The binder, a nanobody, covers a mostly helical surface of a DUF4142 domain-containing protein from Ferruginibacter sp., where acidic side chains lie beside nonpolar ones. All structures and effects on binding are computed, not measured.

Target sequence: MLTNATEINLEEIKLGKLAQQKGKLTVVKKLAEMMEDDYSKSMISLTALAREKSITIPNSLNHASEADYKELNNVPVSNFDLKYCDMMVNGHKVAIAMFEKDSTELNNPDIKQWAIATLPTLRKHLAHSILARAACEKIK

Starting nanobody, numbered sequentially rather than by an antibody scheme: QVQLVESGGGLVQVGGSLRLSCVVSGSISFLYHIGWYRQAPGKRREMVADIRRYRGPNYAGSVKGRFTISRDNAKKTSYLQMNNVKPEDTGVYYCRLISDGDYWGQGTQVTVSS

At the outset, the binder's CDR1 lies against target Asn4, Ile8, Val94 and Met98, CDR2 reaches Glu11, Glu12, Asp68 and Glu71, and CDR3 rests on His63 and Ala64. Each mutant is compared with the template, the best design so far.

Following S29F, the binder is predicted to hold the target less tightly. Ser29 in CDR1 hydrogen-bonds to target Asn4, which a phenyl ring cannot do. The mutant has no reliable pose, and the starting design remains the template.

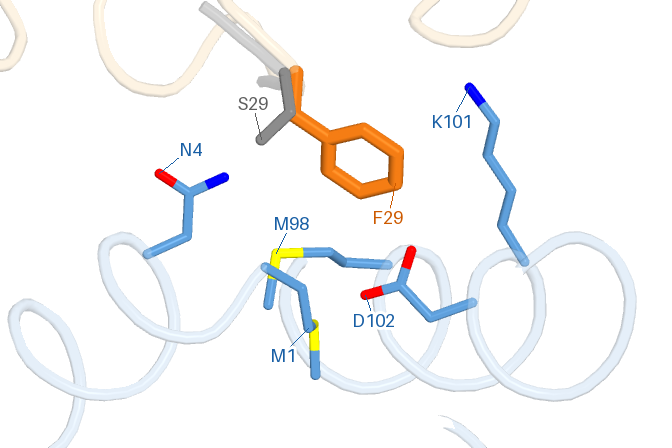
S29F near target Asn4 and Met98, with the old side chain gray, the new one orange and target residues blue. Each close-up shows one of several predicted models, with close polar atoms joined by dashes; the text goes by what most predictions agree on, which may be fewer bonds.

With F30W/Y54G/R55F in place, predicted binding falls. In the template, Phe30 packs on target Val94 and Met98, Tyr54 fills a site lined by Glu11, Glu12, Leu15, Asp68 and Met87, and Arg55 pairs with Glu71. Emptying that site and removing the salt bridge could both hurt, but the mutant's placement is uncertain.

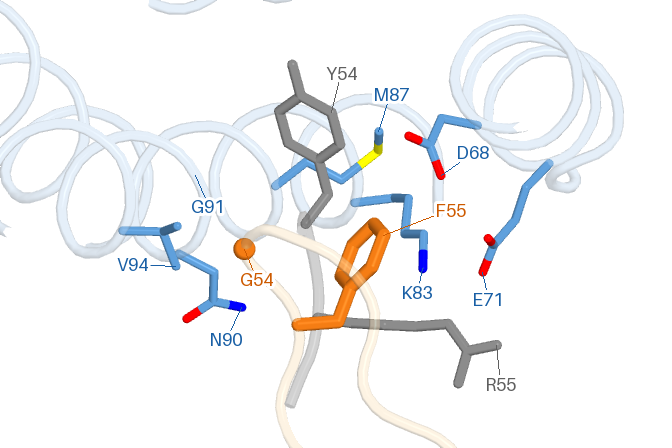
Y54G/R55F laid onto the template's pose, near target Asp68, Glu71 and Met87.

L31N/Y54R/G101S presumably makes the binder superior to the template. Leu31 has no steady contact, whereas Asn31 hydrogen-bonds to target Glu11, Ser65 and Asp68. Arg54 keeps much of the tyrosine's packing and adds salt bridges to Glu11, Glu12 and Asp68, while Ser101 only grazes His63. Binder Ser29 also trades Asn4 for Glu7 and Asn62. Complementing the acidic cluster is a likely explanation, though no change is isolated. This mutant becomes the template.

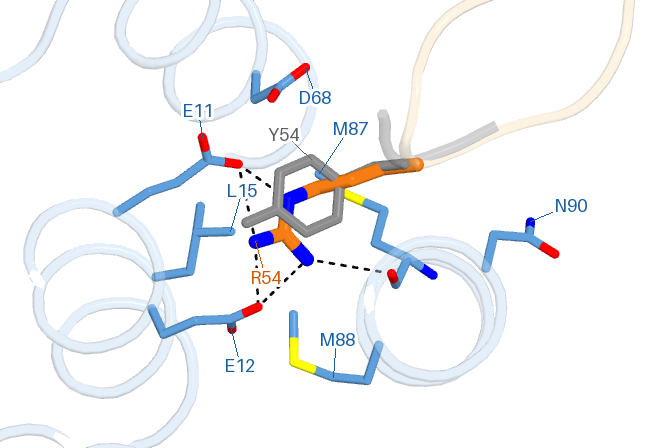
Y54R among target Glu11, Glu12, Leu15, Asp68 and Met87.

The computed call for S29T/R55N is a loss. Threonine keeps the hydroxyl of Ser29 but adds a methyl group, and asparagine cannot reproduce Arg55's salt bridge to target Glu71. Without a dependable pose, the cause stays open.

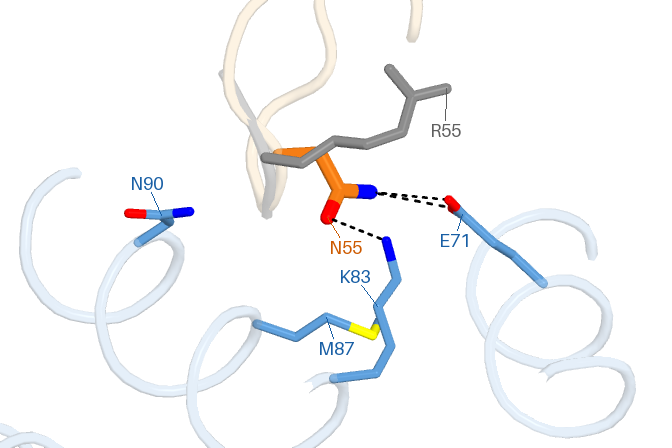
R55N near target Glu71 and Lys83.

The S29D/N31D/S99Q mutant is predicted to perform far worse than the template, and cannot be placed with confidence. The aspartates replace neutral hydrogen-bond partners of target Glu7, Glu11 and Asp68, so repulsion is plausible. Ser99 in CDR3 binds His63 and Ala64 through its backbone, leaving the effect of glutamine unclear.

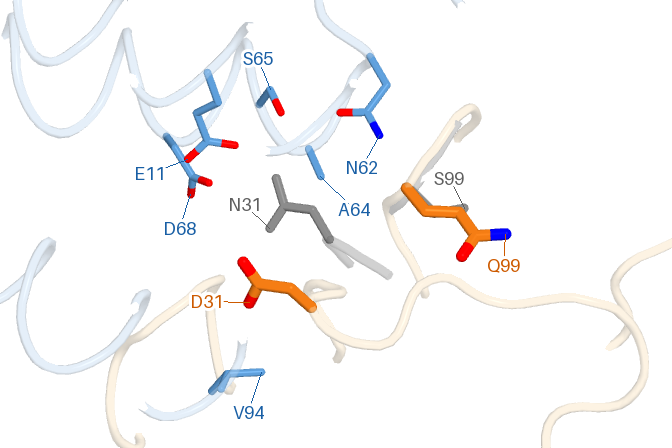
N31D/S99Q laid onto the template's pose, near target Glu11, Ala64, Ser65 and Asp68.

Following R54E/G56A/I98L, the binder is expected to bind far less tightly, and no convincing pose emerges. Glu54 reverses the charge facing target Glu11, Glu12 and Asp68, the most obvious liability. Gly56 has no steady contact to lose, while Leu98 reshapes the side chain resting on His63 and Ala64.

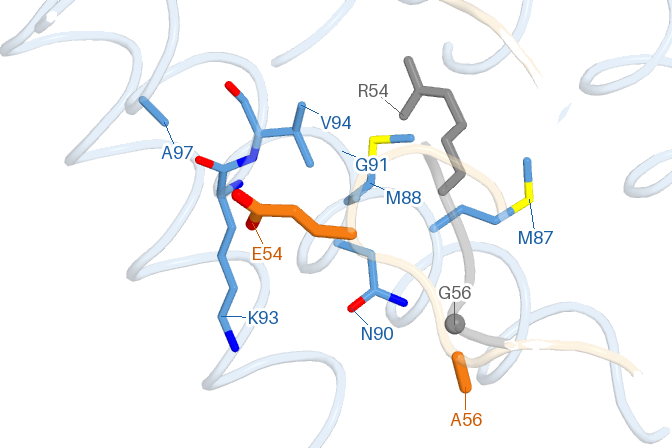
R54E/G56A laid onto the template's pose, near target Met87, Asn90 and Gly91.

With S29G in place, modelled binding falls. Serine's hydrogen bonds to target Glu7 and Asn62 give way to a faint touch on Asn4, and binder Asn31 loses its bond to Asp68. Small size alone appears insufficient here.

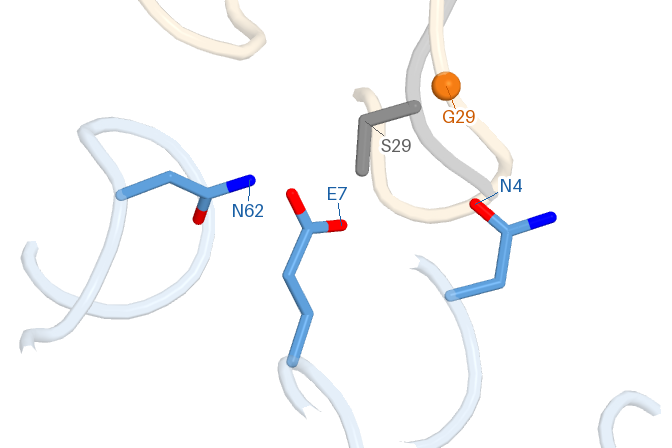
S29G near target Asn4, Glu7 and Asn62.

R55S presumably leaves the binder on par with the template. Arg55 forms a salt bridge with target Glu71 but sits near the like-charged Lys83. Serine hydrogen-bonds to both, and binder His33 gains packing on Ala67. Lost attraction and relieved repulsion may cancel, and the template is unchanged.

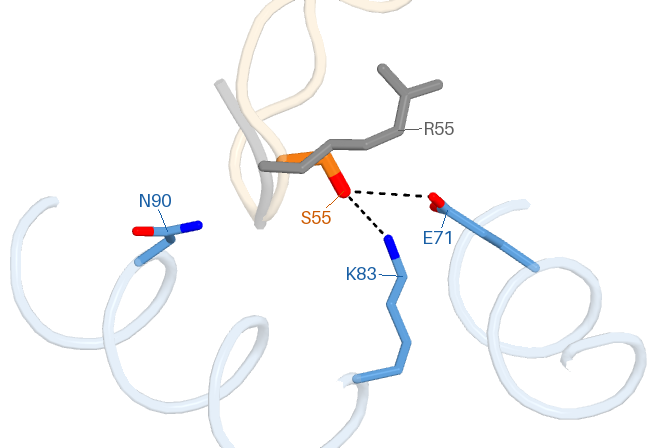
R55S near target Glu71, Lys83 and Asn90.

The predicted call for R52M/R54K/I98F is a large loss. Methionine cannot keep Arg52's salt bridge to target Glu71, lysine retains the charge of Arg54 with fewer hydrogen-bond donors, and phenylalanine adds bulk beside His63 and Ala64. The pose is unresolved, and any of these could contribute.

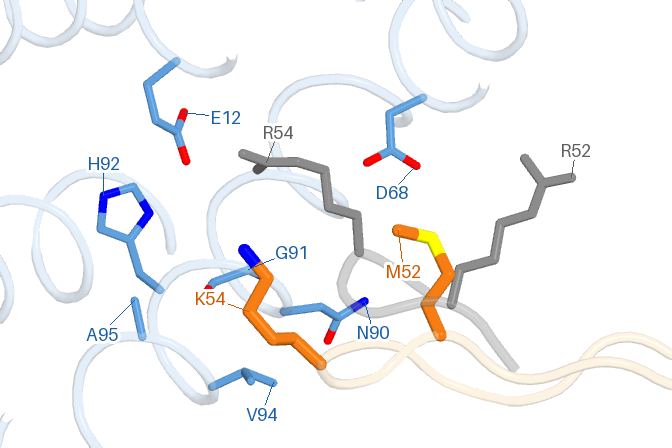
R52M/R54K laid onto the template's pose, near target Glu12, Asp68 and Asn90.

The S29I/R54G/S99T mutant is modelled as performing far worse than the template, with no trustworthy pose. It removes both the hydroxyl that binds target Glu7 and Asn62 and the arginine that fills the acidic site. Threonine adds branching beside the CDR3 backbone bonds, to unknown effect.

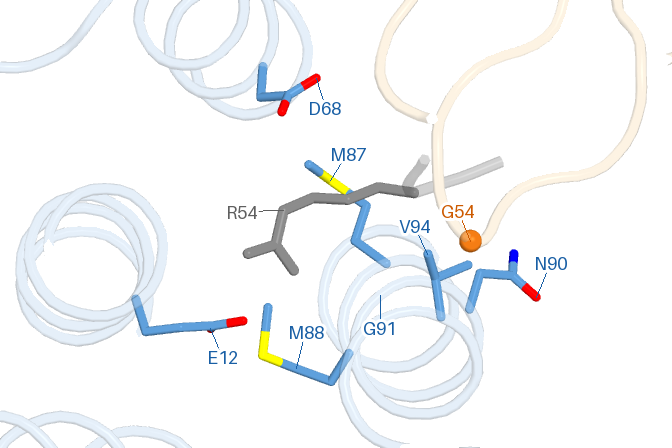
R54G laid onto the template's pose, near target Glu12, Asp68 and Met87.

Following R53I, the binder is predicted to bind more tightly. Arg53 in CDR2 pairs with target Glu11, hydrogen-bonds to the Gly91 backbone and packs on Val94. Isoleucine keeps only the packing, and binder Ser29 loses its bond to Glu7. The contacts alone do not explain the gain, although a compact nonpolar group may suit Val94 better while Arg54 already pairs with Glu11. The change is carried forward.

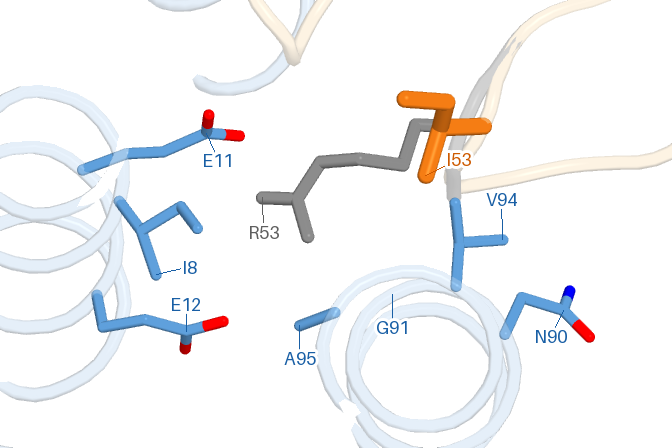
R53I near target Ile8, Glu11, Gly91 and Val94.

With R55S/P57I in place, predicted binding rises. Ser55 again replaces the arginine's salt bridge with hydrogen bonds to target Glu71 and Lys83, and neither residue at position 57 makes steady contact. Binder Arg52 gains packing on Glu71, while Asn31 gains Ala64 but loses Ser65, and His33 loses Ala64. Since R55S alone makes no difference on the earlier template, the gain may involve loop shape or the neighbouring Ile53. Both changes enter the template.

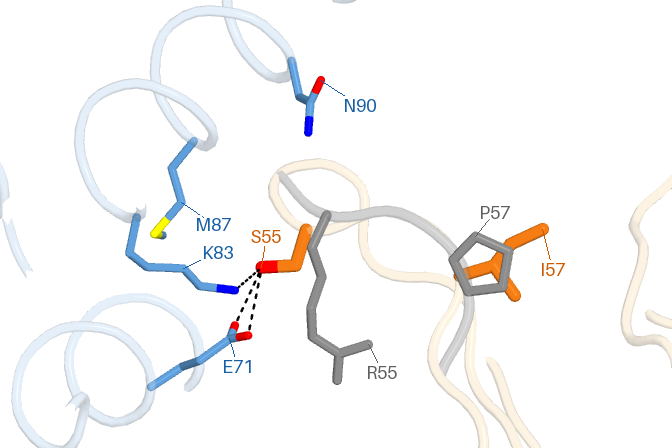
R55S/P57I near target Glu71, Lys83 and Met87.

S55G presumably makes the binder far inferior to the template, and the complex is no longer modelled with confidence. Glycine removes the hydroxyl linking target Glu71 and Lys83 and may also loosen CDR2.

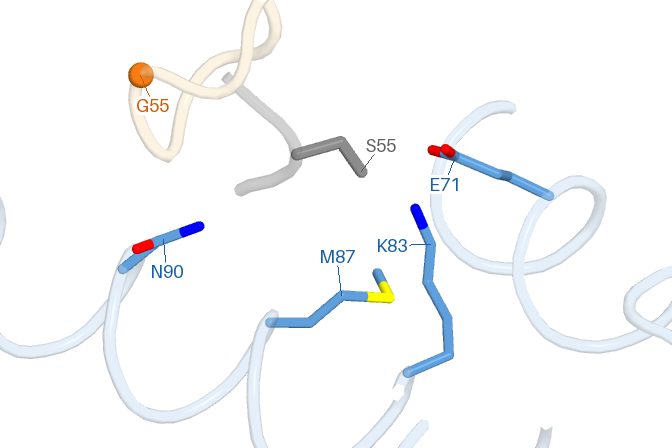
S55G laid onto the template's pose, near target Glu71 and Lys83.

The computed call for F30I is a gain. Isoleucine keeps the backbone hydrogen bond to target Asn4 and the packing on Asn4, Ile8, Val94 and Met98, giving up Ala95. Binder Ser29 recovers its bond to Glu7, while Asn31 leaves Ala64. The smaller side chain may let CDR1 settle better, and the mutant becomes the template.

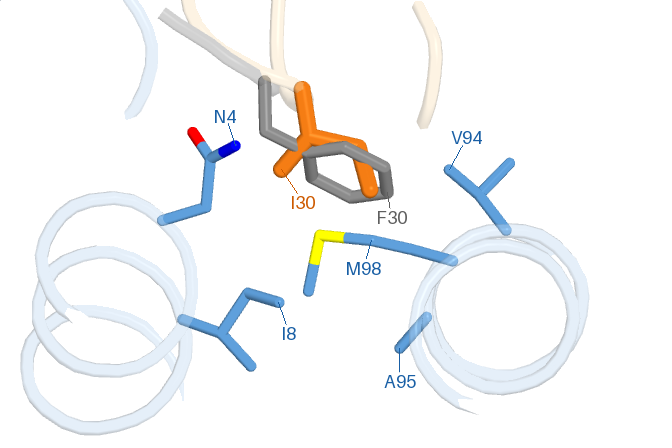
F30I against target Asn4, Ile8, Val94 and Met98.

The R52H/I98L mutant is predicted to perform far worse than the template. Histidine, shorter and mostly neutral, is unlikely to keep Arg52's salt bridge to target Glu71, and leucine shifts the branch point that meets His63 and Ala64. No firm pose is available to separate these effects.

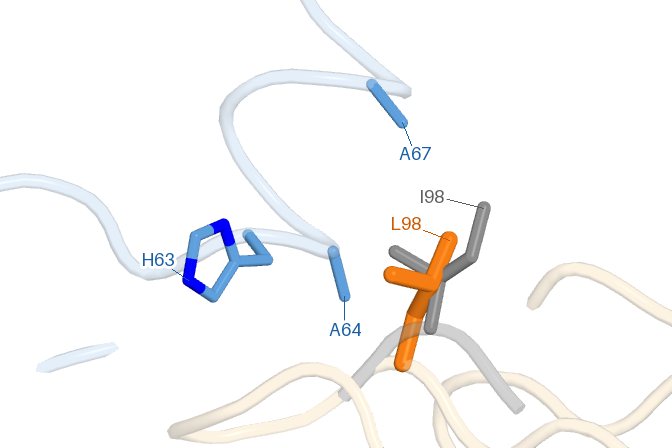
I98L beside target His63, Ala64 and Ala67.

The best design carries F30I/L31N/R53I/Y54R/R55S/P57I/G101S. It has a confidently modelled interface and is predicted to bind far better than the start.

Final sequence: QVQLVESGGGLVQVGGSLRLSCVVSGSISINYHIGWYRQAPGKRREMVADIRIRSGINYAGSVKGRFTISRDNAKKTSYLQMNNVKPEDTGVYYCRLISDSDYWGQGTQVTVSS

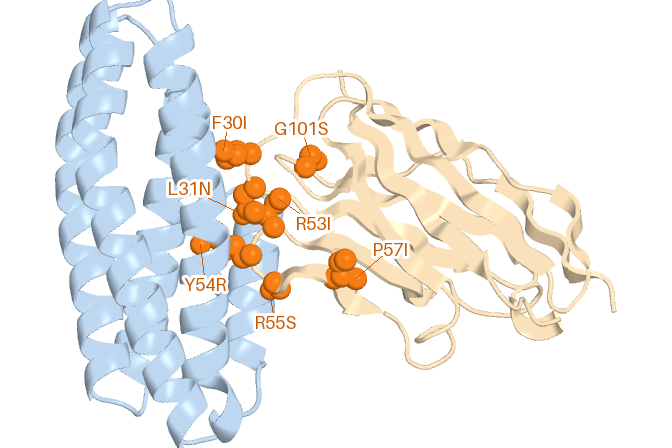
The final complex, with the target pale blue, the binder pale orange and side chains that differ from the start as orange spheres.

The predictions favor a binder that answers the target's Glu11, Glu12 and Asp68 with arginine at position 54 and a neutral hydrogen-bond donor, asparagine, at 31. They favor isoleucine at 30 and 53 against the nonpolar patch around Val94, and serine at 29 for Glu7 and Asn62. Serine also suits position 55, between Glu71 and Lys83. Arg52 on Glu71, and Ile98 and Ser99 along His63 and Ala64, are best retained, although they are changed only in combinations. The features to avoid are acidic side chains facing the acidic cluster, glycine at 29, 54 or 55, and added bulk at 29.